A surface crowded with carboxylates poses a particular problem for a binder, because acidic groups give up their water reluctantly and any that become buried need charged or hydrogen-bonding partners. The site considered here, on a HEAT repeat domain-containing protein from a Planctomycetota bacterium, was such a surface, formed mostly by helices in which glutamates and aspartates lay among nonpolar residues. The binder was a 124-residue nanobody. All structures were modelled, and every effect on binding was a computational judgement drawn from the predicted interface, not a measurement.

The target sequence was: MTLGSLVSELVDERSLDALERLTGSRNEEVLEALIEAAGRILADDRSEEVDDDIVERIRDHLVDSRAVGPLTDALSGSPPEAIEFALGCLSEIGDLDAVPPMIAILEGRDPQLREAAAEHLALLTKYDFGQDAKRWREWQQRRIRGLAEQAEEDREDEARLLNLKLRGQNEDADRREGPYR

The starting nanobody was: QVQLVESGGGLVQAGDSLTLSCAASGRTDRLLAMGWFRQHPGKEREFVASIGLILGTTYYADSVKGRFTISRDDVKNMVYLQMNSLKPEDTAVYYCAASRYLLRPTKVSGYRYWGQGTQVTVSS

Co-folded model of the target and the binder:
């Protein structure tokens, strides 16, 4: 059975067997197909009682798989329902690598997606700059700069510790520090 | 599974105020929006007000703007509709609704979870 036929069974027929088989895989192509399927179900005018369970189980699987790559790819090339679905998954995963593609949505033309991106940026980062993409990019640049400065300090500390160890002084020091892990 | 329970409806006179409450329970951790809709006898449900649960963005139907206020209490998972300057035209069953998505915040199709409704009757 092909990936395309499983996706069609899930989307067109709400097949729970197709859902079970698809969510049994963490293959990147399958994860991409699941994002598409969730978006198509959410966009479908004919809502069914089982749809919430299907979409939520897809979200659970993408979050458990930490599917940041497929999810961030969906933010630029997908219909609005799939984009919002991906935003929800990304903010729950909590990986700040999703910030730049979320900021790009704030620069787009869809006002409802801009609001969704602002909400999920707030969930993801714990800051609230609304839909101000310039302010978000300044925040991101300061964050990247701070990480680079901390990494340089850590390398300097490690060099000093190594020098002390060669003299036989200190053997066990964890000198890594930073707001991020 | 999200359960929504409305309260606070009743019979009031034109010009009075009333506050509706909606309690959300169950798997509420992924909810992003809650709102109020109303249904006049023999009519389809119509949008009244909604609020985003993270940033608090609000929307109002034109017919209630300036008279009704939606608000939230995140700790209690409660949403409120303060209805001031009530008119006989506001007589309806009021439904609480919730969604995991922010697209279509003023449409019935944007909301998956619904309460059972509470009657508001405004006499002239």
């Amino acid at each position: 059975m092909t990936l395309g036929s499983l996706v069609s069974e899930l989307v067109d027929e709400r097949s729970l067997d197709a859902l079970e088989r698809l969510t049994g895989s963490r293959n990147e192509e399958v994860l991409e197909a699941l994002i598409e399927a969730a978006g198509r179900i959410l966009a479908d005018d004919r809502s069914e009682e089982v749809d919430d369970d299907i979409v939520e189980r897809i979200r659970d699987h993408l979050v458990d798989s930490r599917a940041v790559g497929p999810l961030t790819d969906a933010l630029s090339g997908s219909p609005p329902e799939a984009i919002e679905f991906a935003l929800g998954c990304l903010s729950e995963i909590g990986d700040l690598d999703a910030v730049p593609p979320m900021i790009a949505i704030l620069e787009g033309r869809d006002p409802q997606l801009r609001e969704a991106a602002a909400e999920h940026l707030a969930l993801l980062t714990k800051y609230d700059f609304g839909q101000d993409a310039k302010r978000w990019r300044e925040w991101q640049q300061r964050r990247i700069r701070g990480l680079a400065e901390q990494a340089e300090e850590d390398r300097e500390d490690e060099a000093r510790l190594l020098n002390l160890k060669l003299r036989g002084q200190n053997e066990d020091a964890d000198r890594r520090e930073g707001p991020y892990r | 599974q999200v359960q929504l329970v409305e309260s606070g409806g009743g019979l009031v006179q034109a010009g009075d105020s009333l506050t509706l409450s909606c309690a959300a329970s169950g798997r509420t951790d992924r909810l992003l929006a809650m709102g109020w809709f109303r249904q006049h006898p023999g009519k389809e449900r119509e949008f009244v007000a909604s609020i985003g649960l993270i940033l608090g963005t609000t929307y109002y139907a034109d017919s209630v703007k300036g008279r009704f206020t939606i608000s939230r209490d995140d700790v209690k998972n409660m949403v409120y509709l303060q209805m001031n300057s009530l008119k006989p035209e506001d007589t309806a069953v009021y439904y609480c609704a919730a969604s995991r998505y922010l697209l279509r915040p003023t449409k019935v199709s944007g909301y998956r979870y619904w309460g059972q409704g509470t009657q508001v009757t405004v006499s002239s």

Residues were numbered sequentially along each chain, without an antibody numbering scheme. Each variant was built on and compared with the baseline, the best design up to that point.

The first variant combined R30→Y in CDR1 with Y113→H in CDR3. R30 had formed salt bridges with target E56, D60 and E92 while lying against target R59, and Y113 had hydrogen-bonded to target D52. The variant ranked far lower. Y30 found no stable partner, H113 only grazed D52, and binder R100 lost its salt bridge to D52. Poorer pairing with the acids was a likely cause, although the two changes could not be separated.

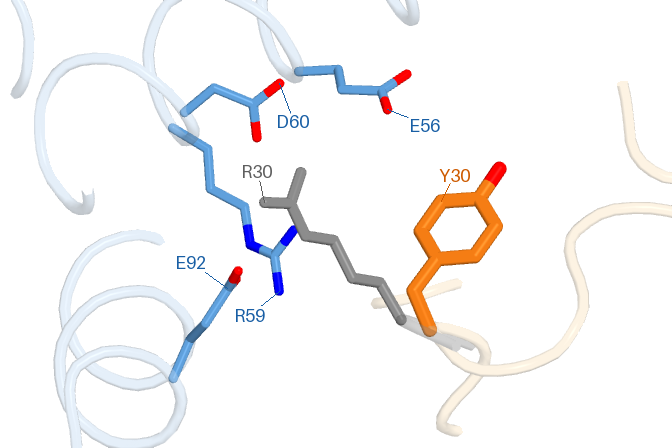
R30→Y beside target E56, R59, D60 and E92, with the old side chain in gray, the new one in orange and target residues in blue. These views use one predicted model apiece and draw its polar contacts as dashes; the text follows the consensus of the predictions, so the two can differ.

T57→H replaced a CDR2 threonine that had touched and hydrogen-bonded to target E115. The ranking was essentially unchanged. H57 kept the contact without the hydrogen bond, which binder Y59 now supplied, perhaps in compensation.

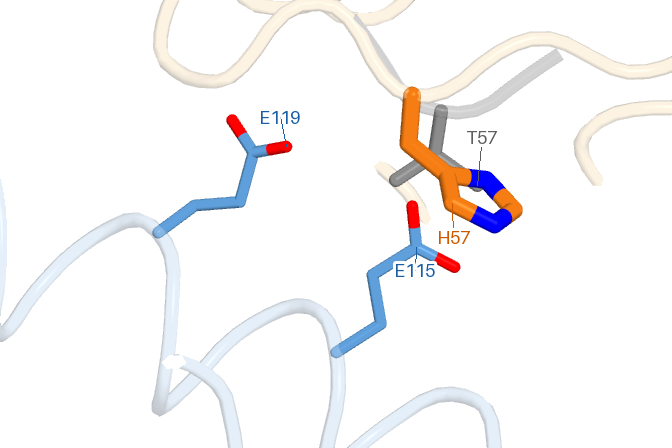
T57→H with target E115 and E119.

Also in CDR2, I54→V shortened a residue that had rested on target E119 and L123 and bonded to E119 through its backbone. This variant ranked about level with the baseline. Valine kept the packing, though not the hydrogen bond, suggesting that the extra carbon of isoleucine contributed little.

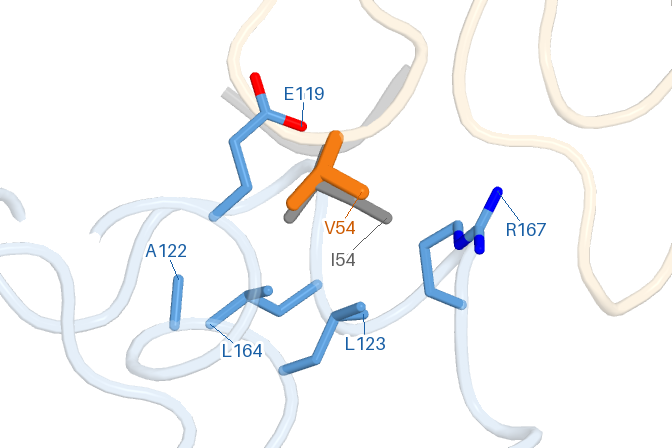
I54→V with target E119, A122, L123, L164 and R167.

I54→R put a long cation at the same position against target E119 and L123. It was predicted to bind far worse. R54 retained the original contacts but formed no salt bridge, and binder L55 lost touch with target D128. An unpaired charge beside a leucine may have been costly, although the contacts hardly explained so large a drop.

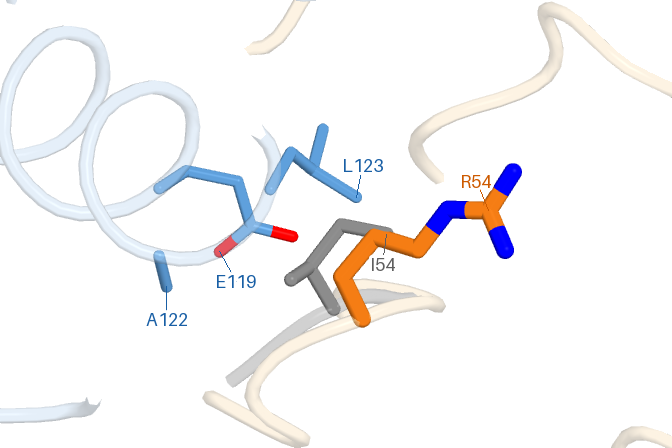
I54→R with target E119, A122 and L123.

R30→L removed the arginine that bridged target E56, D60 and E92, this time as a single change. The design ranked far below the baseline. Leucine made no lasting contact, and target D52 lost its pairing with binder R100 while gaining one with binder R112. The cluster of acids apparently needed a long, positive side chain, which more than offset any repulsion from target R59.

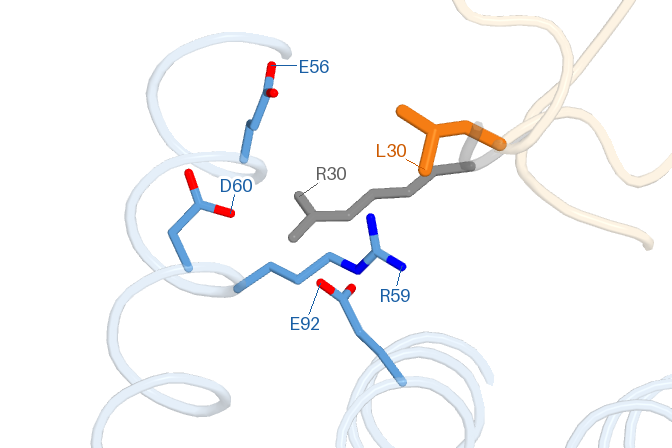
R30→L with target E56, R59, D60 and E92.

In CDR3, Y101→M exchanged a ring that had lain against target L42 and E84 for a flexible chain. Predicted binding was worse. Methionine reached both residues and target E81 as well, so lost contacts were not the explanation; a broad, rigid ring may simply have fitted this surface better.

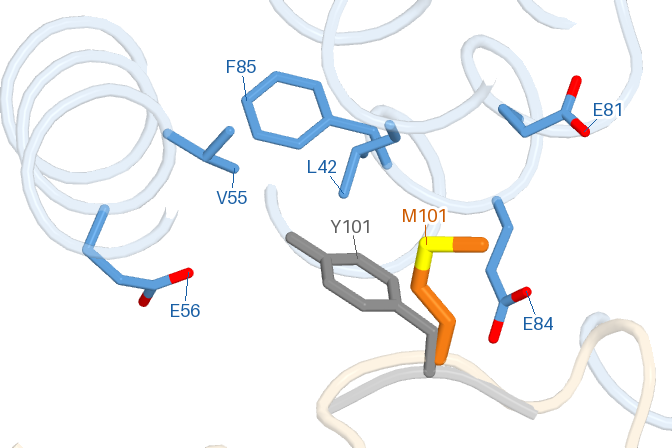
Y101→M with target L42, V55, E56, E81, E84 and F85.

Y101→V placed a much smaller residue where the tyrosine had met target L42 and E84. It ranked far lower. Valine touched only E84, and neighbouring binder R100 lost its salt bridge to target E56. Together with the methionine result, this suggested that reaching L42 mattered and that an aromatic ring did it best.

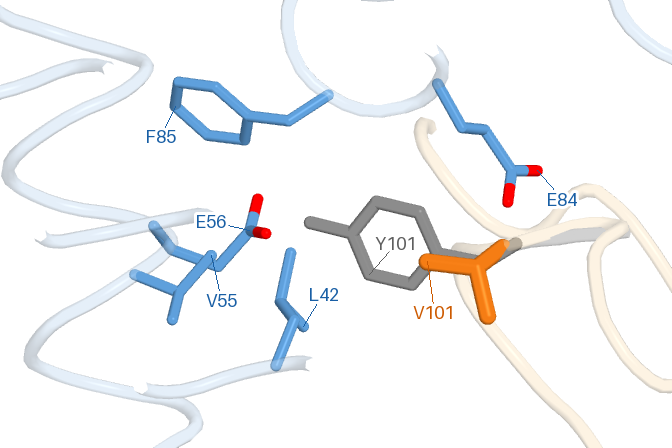
Y101→V with target L42, V55, E56, E84 and F85.

I54→S substituted a small polar residue for the isoleucine resting on target E119 and L123. The variant was predicted to bind worse. Serine hydrogen-bonded to E119 and still touched L123, but no longer packed against the glutamate. The polar contact presumably did not repay the loss of nonpolar surface.

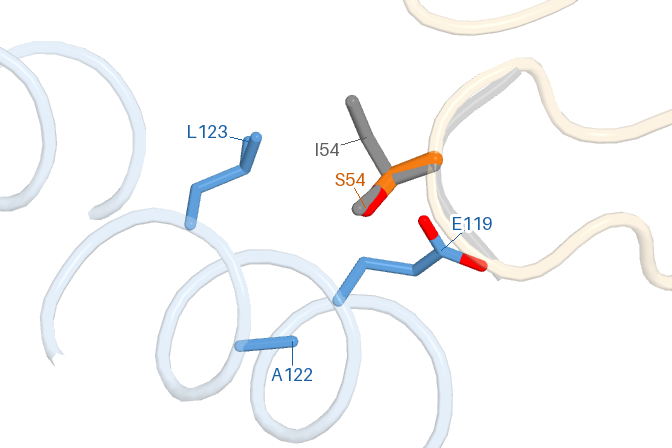
I54→S with target E119, A122 and L123.

R27→S in CDR1 was then paired with I54→L. R27 had only brushed target D60, whereas I54 had contacted target E119 and L123. The pair ranked lower. S27 had no stable contact, and L54 kept the packing but lost the backbone hydrogen bond. Binder L55 also left target D128, while binder Y101 gained target F85. Either the missing charge or the different branching of leucine could have been responsible.

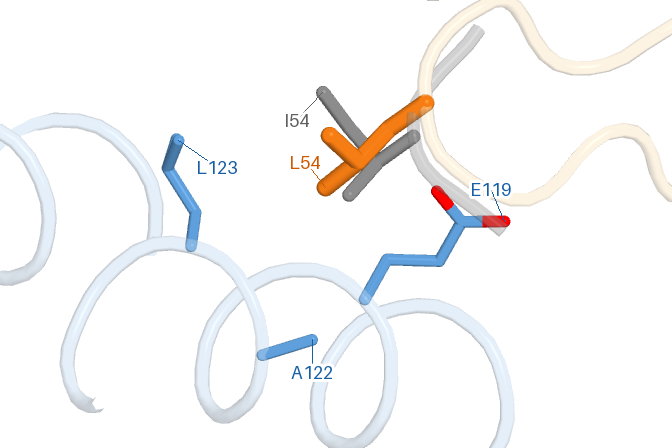
I54→L with target E119, A122 and L123.

Another variant joined I54→V, at the contact with target E119 and L123, to P105→A in CDR3, where proline had sat against target Q112. It ranked higher and became the baseline, carrying both changes forward. V54 preserved the packing and backbone hydrogen bond. A105 made only marginal contact with Q112, but the backbone of binder R104 now hydrogen-bonded to that residue. Because I54→V alone had been neutral, the gain probably involved P105→A, perhaps by letting the loop settle differently.

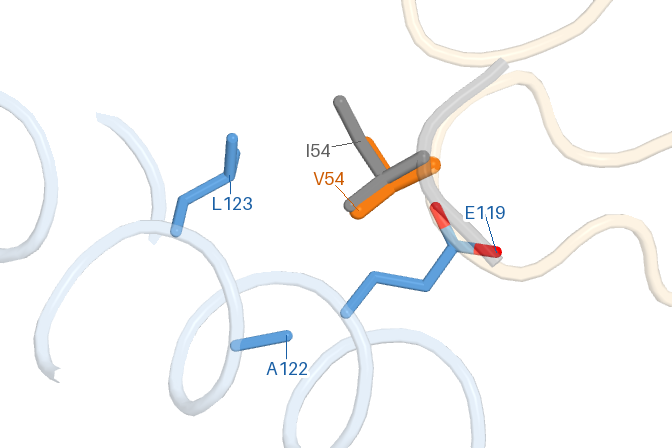
I54→V with target E119, A122 and L123.

On this baseline, T57→R offered a positive charge in place of the threonine that hydrogen-bonded to target E115. The ranking stayed about the same. Arginine lay against E115 without a hydrogen bond or salt bridge. As with histidine, the position appeared tolerant, and a nearby acid did not guarantee an ion pair.

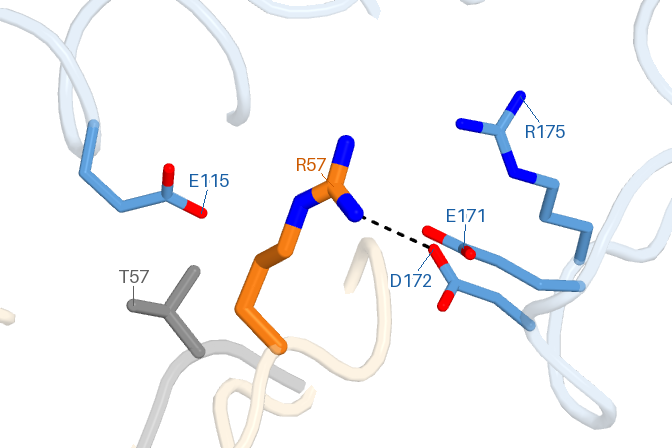
T57→R with target E115, E171, D172 and R175.

R30→D and Y113→R together altered the binder residue that bridged target E56, D60 and E92 and the one that hydrogen-bonded to target D52. This design was predicted to bind far worse. D30 held no stable contact, and R113 formed a salt bridge to D52 while binder R100 lost its own. Some new packing appeared along CDR3, but binder V54 and L55 lost their backbone bonds to target E119. Placing an acid among acids was a plausible cause, consistent with R30→L, though the effect of Y113→R was not isolated.

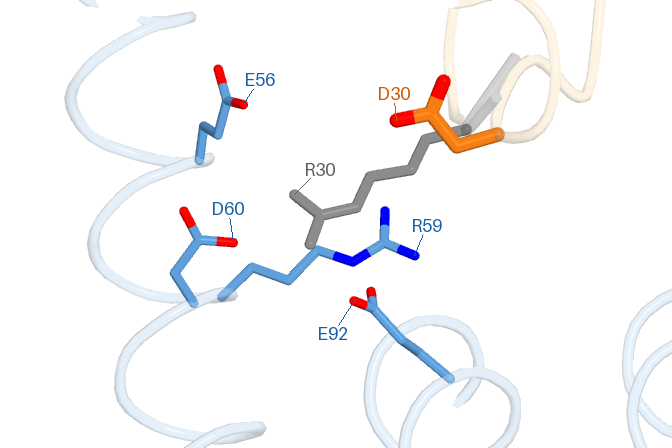
R30→D with target E56, R59, D60 and E92.

L103→W enlarged a CDR3 residue that had nestled against target P80, E81 and Q112, with its backbone bonded to target E84. The variant fell far below the baseline in rank. Tryptophan kept those contacts and added packing against target E84, D110 and L113, but CDR2 lost its backbone bonds to target E119 and its contact with target D128. The bulky ring may have shifted the nanobody, gaining local contact at the expense of another loop.

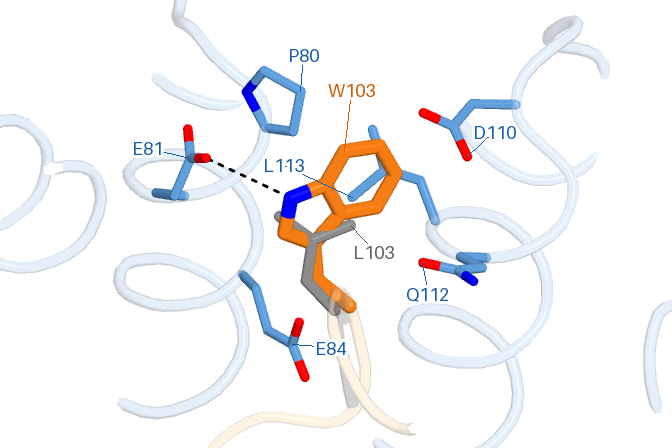
L103→W with target P80, E81, E84, D110, Q112 and L113.

G52→A added a methyl group to a binder CDR2 position that had scarcely reached target E119. It was predicted to bind better and was adopted as the baseline. A52 only skimmed target E115 and E119, while binder R27 gained a salt bridge to target D60 and the bond from binder R104 to target Q112 disappeared. The local contacts did not explain the gain; alanine may have steadied the loop by restricting its backbone.

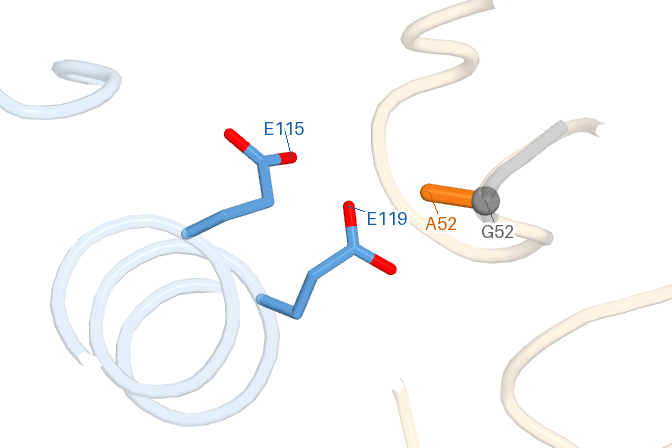
G52→A with target E115 and E119.

V54→R then replaced the valine that packed against target E119 and L123 and bonded to E119 through its backbone. The design ranked far lower. Arginine reproduced those contacts, again without a salt bridge, so they gave no clear explanation. The repeated result suggested that this position suited a compact nonpolar residue despite the adjacent acid.

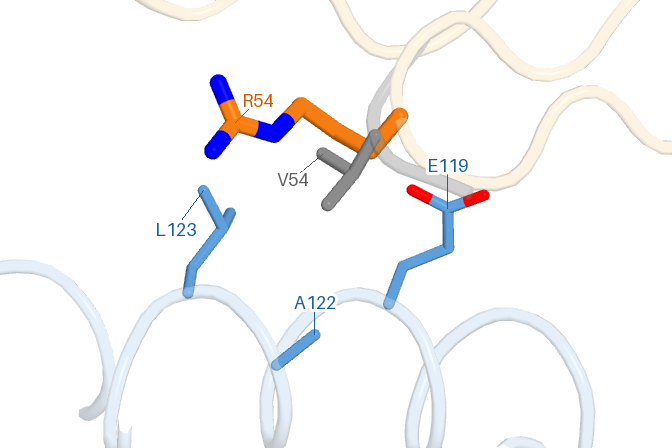
V54→R with target E119, A122 and L123.

The best design overall therefore carried G52→A, I54→V and P105→A. It ranked higher than the starting nanobody, and its interface was predicted with confidence.

Its sequence was: QVQLVESGGGLVQAGDSLTLSCAASGRTDRLLAMGWFRQHPGKEREFVASIALVLGTTYYADSVKGRFTISRDDVKNMVYLQMNSLKPEDTAVYYCAASRYLLRATKVSGYRYWGQGTQVTVSS

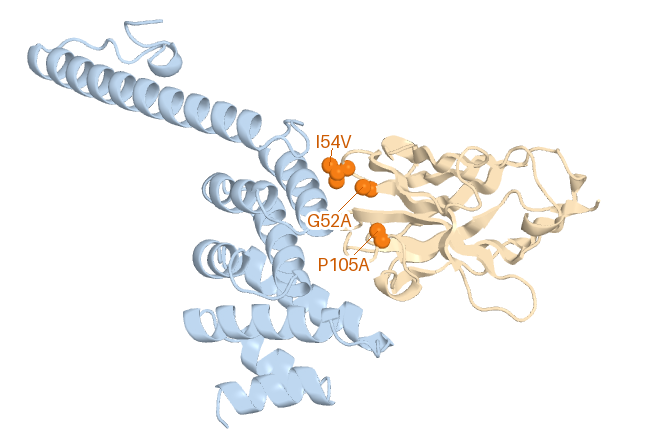
The final complex, with the target in pale blue, the binder in pale orange and side chains that differ from the start as orange spheres.

Taken together, the predictions favored positive charge where it actually paired with the target's acids, most clearly binder R30 against target E56, D60 and E92. The modelled interface also paired binder R27 with target D60, R100 with target D52 and E56, and R104 with target E81, while binder Y113 hydrogen-bonded to D52. Backbone hydrogen bonds ran from binder positions 54 and 55 to target E119 and from 102 and 103 to target E84.

Among the binder's packing residues, the predictions favored valine or isoleucine at 54 against target L123, an aromatic ring at 101 against target L42, and leucine over tryptophan at 103. Alanine was preferred at 52 and probably at 105, whereas 57 accepted threonine, histidine or arginine. The changes to avoid, by the same predictions, were removing the charge at 30, placing arginine or serine at 54, shrinking 101, and adding bulk at 103.